Engineer: A tryptophan sits among the strands of this site, with loops nearby. The target is a bacterial DUF3168 domain-containing protein, and the binder is a nanobody, numbered sequentially rather than by an antibody scheme.

Target: MIGKVIYGRLSAEPTVIAIVGQKIYPDLTPQDVQYPFCVYTIVNSLPVDYKDGQSNLEEVQFQIDCYTQNYDTTQELANNIRNSLDRFVGSVNGVEVQTIKYMSSDSQVYNPTLNVYWMSIDFMARMKR

Starting design: QVQLQESGGGLVMTGGSLRLSCAVSGRTYRIANIAWFRQAPGKEREFVSGMIWNIGSSYSADSVKDRFTISRDKTKNTVYLQMNSLKPEDTAVYYCAANGRSLYIDLVDENDYDYWGQGTQVTVSS

Folding the sequences together gives this model.
């Protein structure tokens, strides 16, 4: 469910698609995908229950990984993803989002053997089912 | 914390095949690279084949690249090393290793790996 929100927001964001186009993938990339691209992963999903009643809310932890072959491009992509998702409230592809919060980013990593820069961004979403 | 457990080693004849498995547990979403290393008696440990865990981009040492294939199944949290056309020179203890750091990480540099399995023996006889 949150995947529809992640893809819908990022694929409609001009600053993101200018870098990766439509290369925004859940969990795994297709074979032979060329940089740059993004991968998003759902880390945890828990229902939210209140003492004063039931809710249809869920808290979802997810991670977005940016892979490019340039340090500045990776940083720019990560910042653009953060700006697109942080504090978002609304409905995307039929999914109601109460909020998305930026949680943290890891320092950018360089893999010299594969010549790729990687940055990981963590979010928490609260959403209705 | 990441834990690694190798299996699949054993004795095989020259020209034969083995598939090694590495079961990965713990905080697997934090893994950057996962790789196979090997150490023959009296020699230094060397890189065999490795990959970026999340996306599957891989690299194999020149000595094995046409015979060994690394793969993964993220739903089972398992990495495989398919070893074909085995030679006596491939005799070694094979180690699965992973790193989860957000620092500069070289796929082939063993010093960049924080988590190691106990190893599995592969012996190739004539």
């Amino acid at each position: 469910m949150i995947g529809k929100v992640i893809y819908g927001r990022l694929s409609a964001e001009p600053t993101v698609i200018a870098i990766v186009g439509q290369k925004i993938y859940p969990d795994l990339t297709p074979q032979d995908v060329q940089y740059p691209f993004c991968v998003y992963t759902i880390v945890n999903s828990l229902p939210v229950d209140y003492k004063d009643g039931q809710s249809n809310l869920e808290e979802v932890q997810f991670q977005i990984d940016c892979y490019t072959q340039n340090y500045d491009t990776t940083q720019e992509l990560a910042n653009n993803i953060r700006n697109s998702l942080d504090r978002f409230v609304g409905s995307v592809n039929g999914v109601e989002v109460q909020t998305i919060k930026y949680m943290s980013s890891d320092s950018q990593v360089y893999n010299p053997t594969l010549n790729v820069y990687w940055m990981s961004i963590d979010f928490m979403a609260r959403m209705k089912r | 914390q990441v834990q690694l457990q190798e299996s699949g080693g054993g004795l095989v004849m020259t020209g034969g095949s083995l598939r090694l498995s590495c079961a990965v547990s713990g905080r697997t979403y934090r893994i950057a690279n996962i790789a196979w290393f090997r150490q023959a008696p009296g020699k230094e440990r060397e890189f065999v084949s490795g990959m970026i865990w999340n996306i599957g981009s891989s690299y194999s040492a020149d000595s094995v690249k046409d015979r060994f294939t690394i793969s993964r199944d993220k739903t089972k949290n398992t990495v495989y090393l398919q070893m074909n056309s085995l030679k006596p020179e491939d005799t070694a203890v094979y180690y699965c290793a992973a790193n989860g750091r957000s620092l500069y990480i070289d796929l082939v540099d063993e010093n960049d790996y924080d988590y190691w399995g106990q190893g599995t023996q592969v012996t190739v006889s004539s």

Analyst: That tryptophan is the target's Trp118. Every structure and binding outcome we discuss is computed rather than measured.

Engineer: Is predicted binding worse or better with the binder's Ile55 to Ser, in CDR2?

Analyst: Neither; it is about the same. Ile55 packs against the target's Thr29, Tyr35, Phe37 and Tyr67. Serine gives up the packing on Thr29 and Tyr35 but adds a backbone hydrogen bond with Thr29, which may compensate. The start remains the working design.

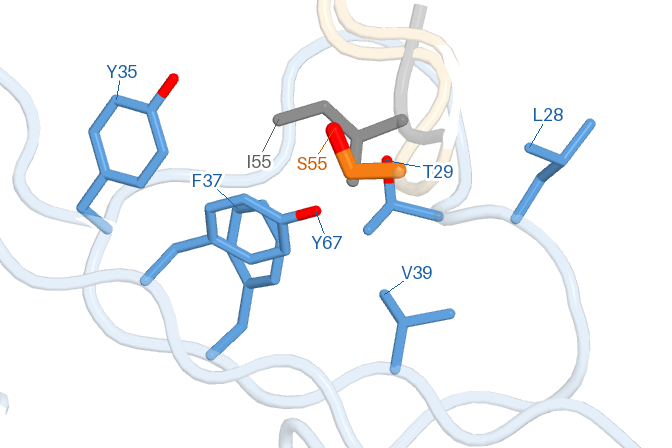
Ile55 to Ser near the target's Thr29, Phe37 and Tyr67, with the old side chain gray, the new one orange and target residues blue. Each close-up shows one of several predicted models, with close polar atoms joined by dashes; the text goes by what most predictions agree on, which may be fewer bonds.

Engineer: Is binding gained or reduced with Arg30 to His, in CDR1?

Analyst: Reduced, in the prediction. Arg30 forms salt bridges with the target's Asp106 and Asp122, while the mutant has no reliable bound position. Histidine is shorter and mostly neutral, so it probably serves that acidic patch poorly.

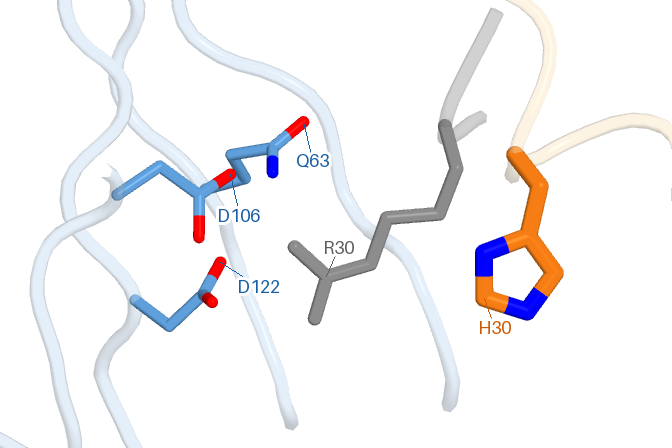
Arg30 to His, with the target's Asp106 and Asp122.

Engineer: What does Ser102 to Asp, in CDR3, do to the interaction?

Analyst: It loosens the modelled interaction. Serine only grazes the target's Gln108 and Val109, yet the mutant cannot be placed with confidence. Such light contacts leave the cause unclear.

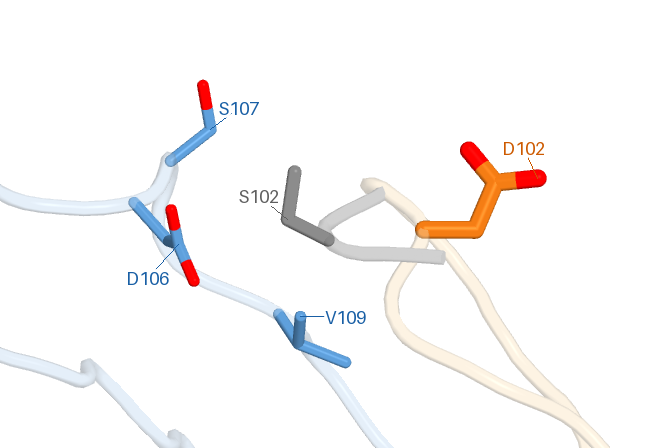
Ser102 to Asp, with the target's Asp106, Ser107 and Val109.

Engineer: In the model, does Ala32 to Pro, in CDR1, tighten or loosen the complex?

Analyst: It loosens it. The alanine's methyl group rests on the target's Trp118, and with proline no convincing arrangement emerges. The ring may crowd the tryptophan or distort the loop.

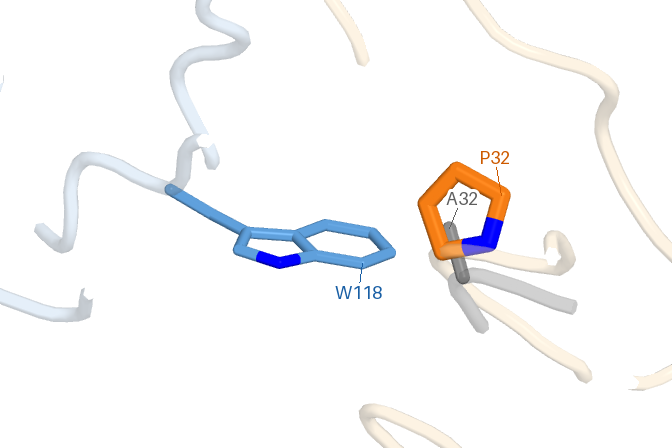
Ala32 to Pro, beside the target's Trp118.

Engineer: How does Ala32 to Leu compare with the working design?

Analyst: It probably underperforms. Leucine would usually suit an aromatic partner, but this mutant's placement is also uncertain. The spot against the target's Trp118 may favor a small side chain, and alanine stays.

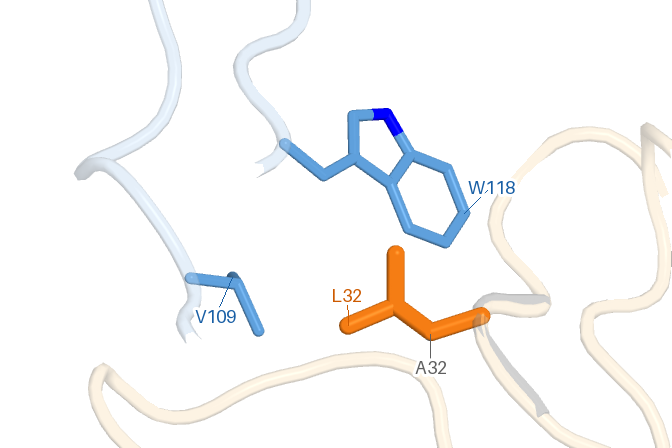
Ala32 to Leu, with the target's Val109 and Trp118.

Engineer: Is binding worse or better with Asn54 to Lys, in CDR2?

Analyst: Better, as predicted. Asparagine hydrogen-bonds to the target's Asp65. Lysine makes a salt bridge there, hydrogen-bonds to the target's Thr41 and Gln63, and packs against Leu28 and Asp65, while its backbone pairs with Thr29. Its reach and positive charge seem to suit this acidic, polar patch, although the binder's Val108 slips off the target's Thr113. This mutant becomes the working design.

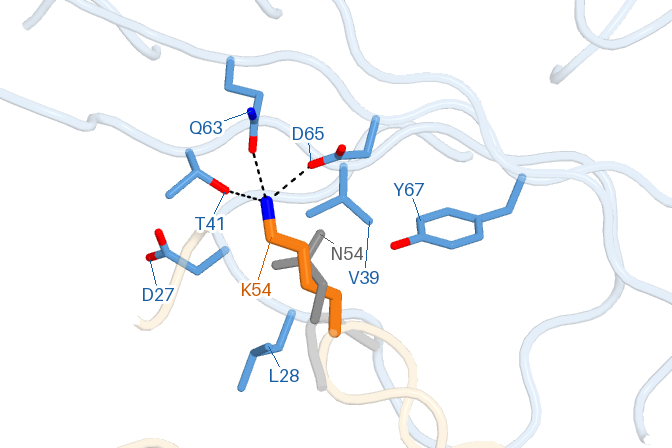
Asn54 to Lys, with the target's Leu28, Thr41, Gln63 and Asp65.

Engineer: Is binding gained or reduced with Ile105 to Pro, in CDR3?

Analyst: The model has it reduced. Both residues touch the target's Val109, but proline loses the backbone hydrogen bond with the target's Tyr110, plausibly because it has no amide hydrogen to donate. The binder's neighboring Tyr104 and Asp106 lose packing too. Isoleucine is kept.

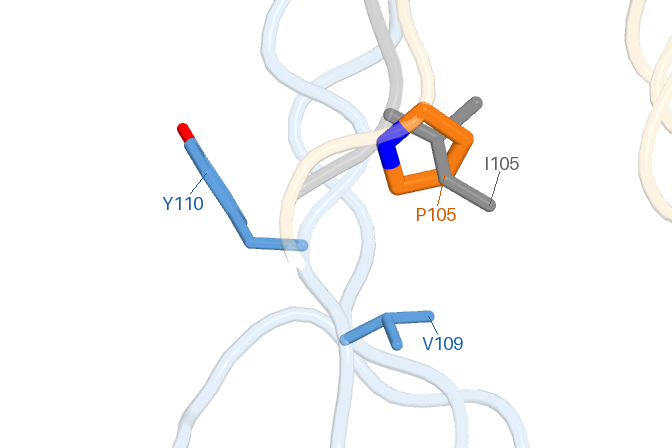
Ile105 to Pro, with the target's Val109 and Tyr110.

Engineer: What does Ile52 to Leu, in CDR2, do to the interaction?

Analyst: It greatly loosens the predicted interaction. Ile52 nestles against the target's Tyr67, Leu114 and Val116, whereas the mutant finds no dependable fit. The two side chains are isomers with different branching, so shape likely matters more here than hydrophobicity alone.

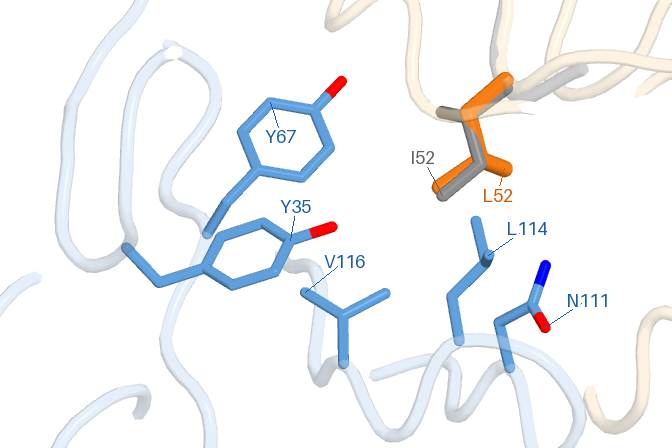
Ile52 to Leu, with the target's Tyr67, Leu114 and Val116.

Engineer: With Lys54 in place, does Ala32 to Leu tighten or loosen the complex?

Analyst: It loosens the modelled complex. This time leucine can be placed, touching the target's Val109 as well as Trp118. The added contact brings no benefit, which again suggests that bulk is unwelcome here.

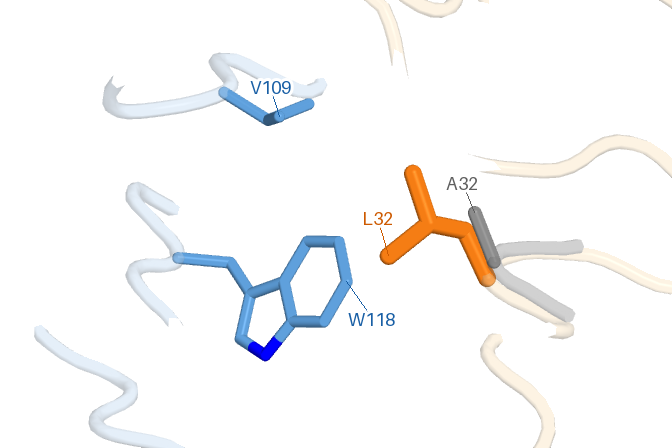
Ala32 to Leu in the Lys54 design, with the target's Val109 and Trp118.

Engineer: How does Lys54 to Val compare with the working design?

Analyst: It probably underperforms by a wide margin. The mutant has no trustworthy docked structure. Short, nonpolar valine can offer neither lysine's salt bridge to the target's Asp65 nor its side-chain hydrogen bonds to Thr41 and Gln63, which likely explains the drop. Lysine stays.

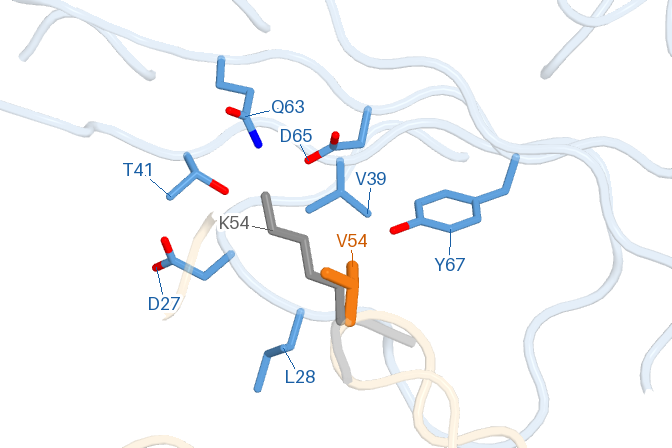
Lys54 to Val, with the target's Thr41, Gln63 and Asp65.

Engineer: Is binding worse or better with Ser102 to Trp?

Analyst: Predicted to be worse. Tryptophan merely brushes the target's Val109, as serine does, so the contacts don't explain it. With aspartate also faring worse, the CDR3 loop itself may prefer a small residue here.

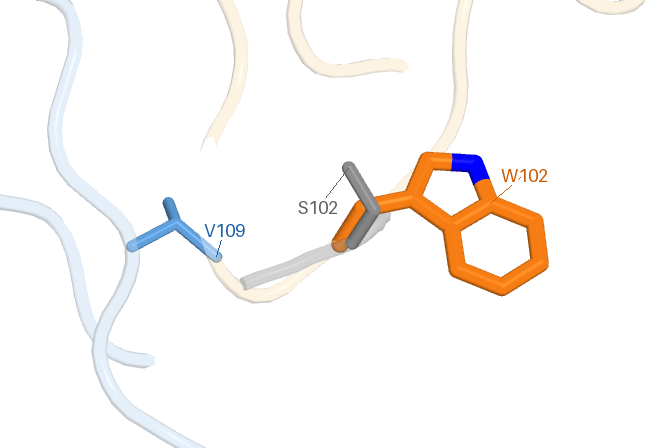
Ser102 to Trp, beside the target's Val109.

Engineer: Is binding gained or reduced with Ile105 to Ala?

Analyst: Gained, by the prediction. Alanine gives up the packing on the target's Val109 but keeps the backbone bond with Tyr110. The binder's Val108 returns to the target's Thr113, while its Tyr104 leaves the target's Pro112. Set beside proline, this suggests that the backbone bond matters more than side-chain packing. Ala105 joins Lys54 in the working design.

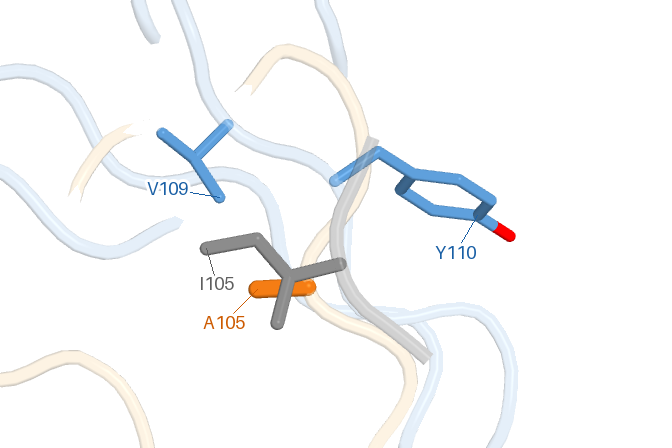
Ile105 to Ala, with the target's Val109 and Tyr110.

Engineer: What does Leu103 to Gly, in CDR3, do to the interaction?

Analyst: Nothing notable; the modelled interaction holds. This position also bonds to the target's Tyr110 through its backbone, which glycine does equally well. The binder's Arg30 loses its salt bridge with the target's Asp106, without evident net cost. Leucine is retained.

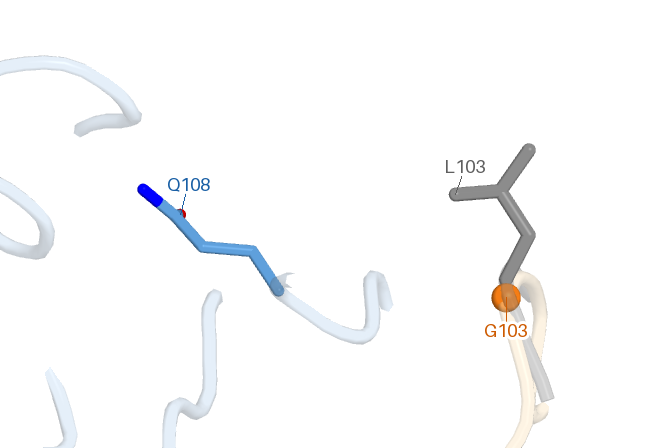
Leu103 to Gly, near the target's Gln108.

Engineer: Do Ile52 to Pro and Tyr104 to Val, together, tighten or loosen the complex?

Analyst: They tighten the modelled complex greatly. Pro52 keeps isoleucine's contact with the target's Leu114 but drops Val116. Val104 packs on the target's Pro112, whereas tyrosine lies against Tyr110. Hydrogen bonding to the target's Thr29 shifts from the binder's Ile55 to Gly56, and Lys54 trades its bond to the target's Thr41 for packing on Val39.

Proline may settle CDR2 into a better-fitting shape, and compact valine may suit the target's proline ring. Neither substitution appears alone, so the credit cannot be divided. Both enter the working design.

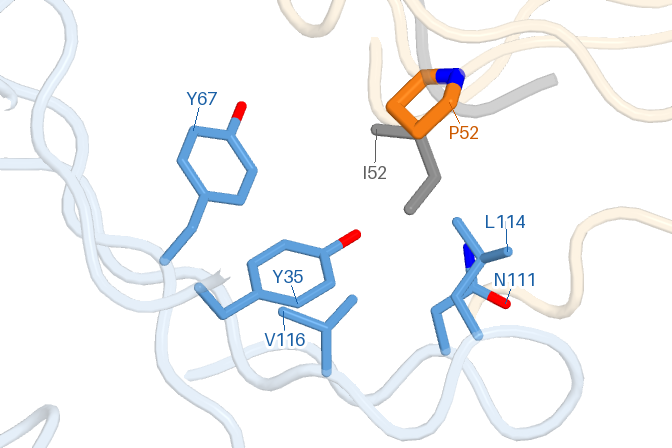
Ile52 to Pro, with the target's Tyr67, Leu114 and Val116.

Engineer: How does Asn33 to Arg, in CDR1, compare with the working design?

Analyst: It probably underperforms badly. Asn33 hydrogen-bonds to the target's Asn111, while arginine finds no lasting partner. The binder's Leu107 also loses its backbone bond to Asn111, and its Val108 leaves the target's Thr113, although Lys54 regains the target's Thr41. The long, charged side chain may be displacing CDR3. Asparagine stays.

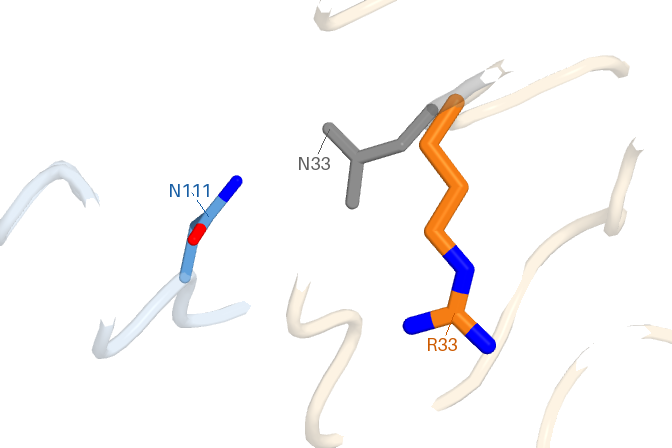
Asn33 to Arg, beside the target's Asn111.

Engineer: Which design comes out best overall?

Analyst: The one carrying Ile52 to Pro, Asn54 to Lys, Tyr104 to Val and Ile105 to Ala. It is predicted to bind far better than the start, with a confidently modelled interface.

Final design: QVQLQESGGGLVMTGGSLRLSCAVSGRTYRIANIAWFRQAPGKEREFVSGMPWKIGSSYSADSVKDRFTISRDKTKNTVYLQMNSLKPEDTAVYYCAANGRSLVADLVDENDYDYWGQGTQVTVSS

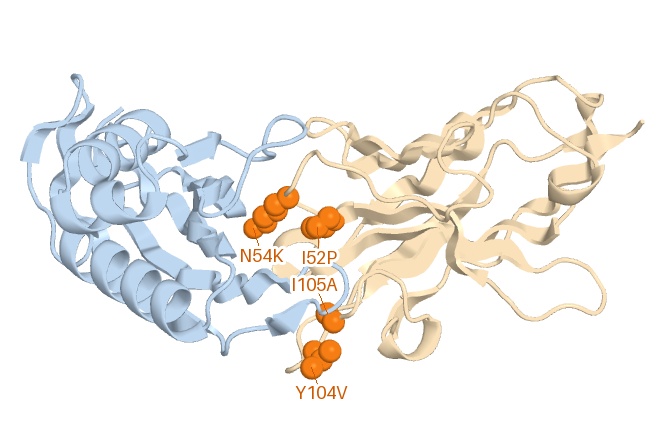
The whole final complex, with the target pale blue, the binder pale orange and side chains that differ from the start as orange spheres.

Engineer: So what does this target want from a binder?

Analyst: The predictions favor positive charge facing its aspartates. Binder Lys54 pairs with the target's Asp65 and reaches Gln63. Binder Arg30 and Arg101 pair with the target's Asp106, although Arg101 is never varied.

Along the target's stretch from Tyr110 to Leu114, they favor backbone hydrogen bonds from binder positions 103, 105 and 107, with alanine preferred at 105 and a short, polar Asn33 meeting the target's Asn111. For packing, they favor little Ala32 against the target's Trp118, and Pro52 together with Val104 against its Leu114 and Pro112. Binder positions 55 and 103 tolerate smaller side chains.

On the binder, the predictions argue against leucine or proline at 32, leucine at 52, histidine at 30, arginine at 33 and aspartate or tryptophan at 102. They also disfavor valine in place of the charge at 54, and a proline that interrupts the backbone bonding at 105.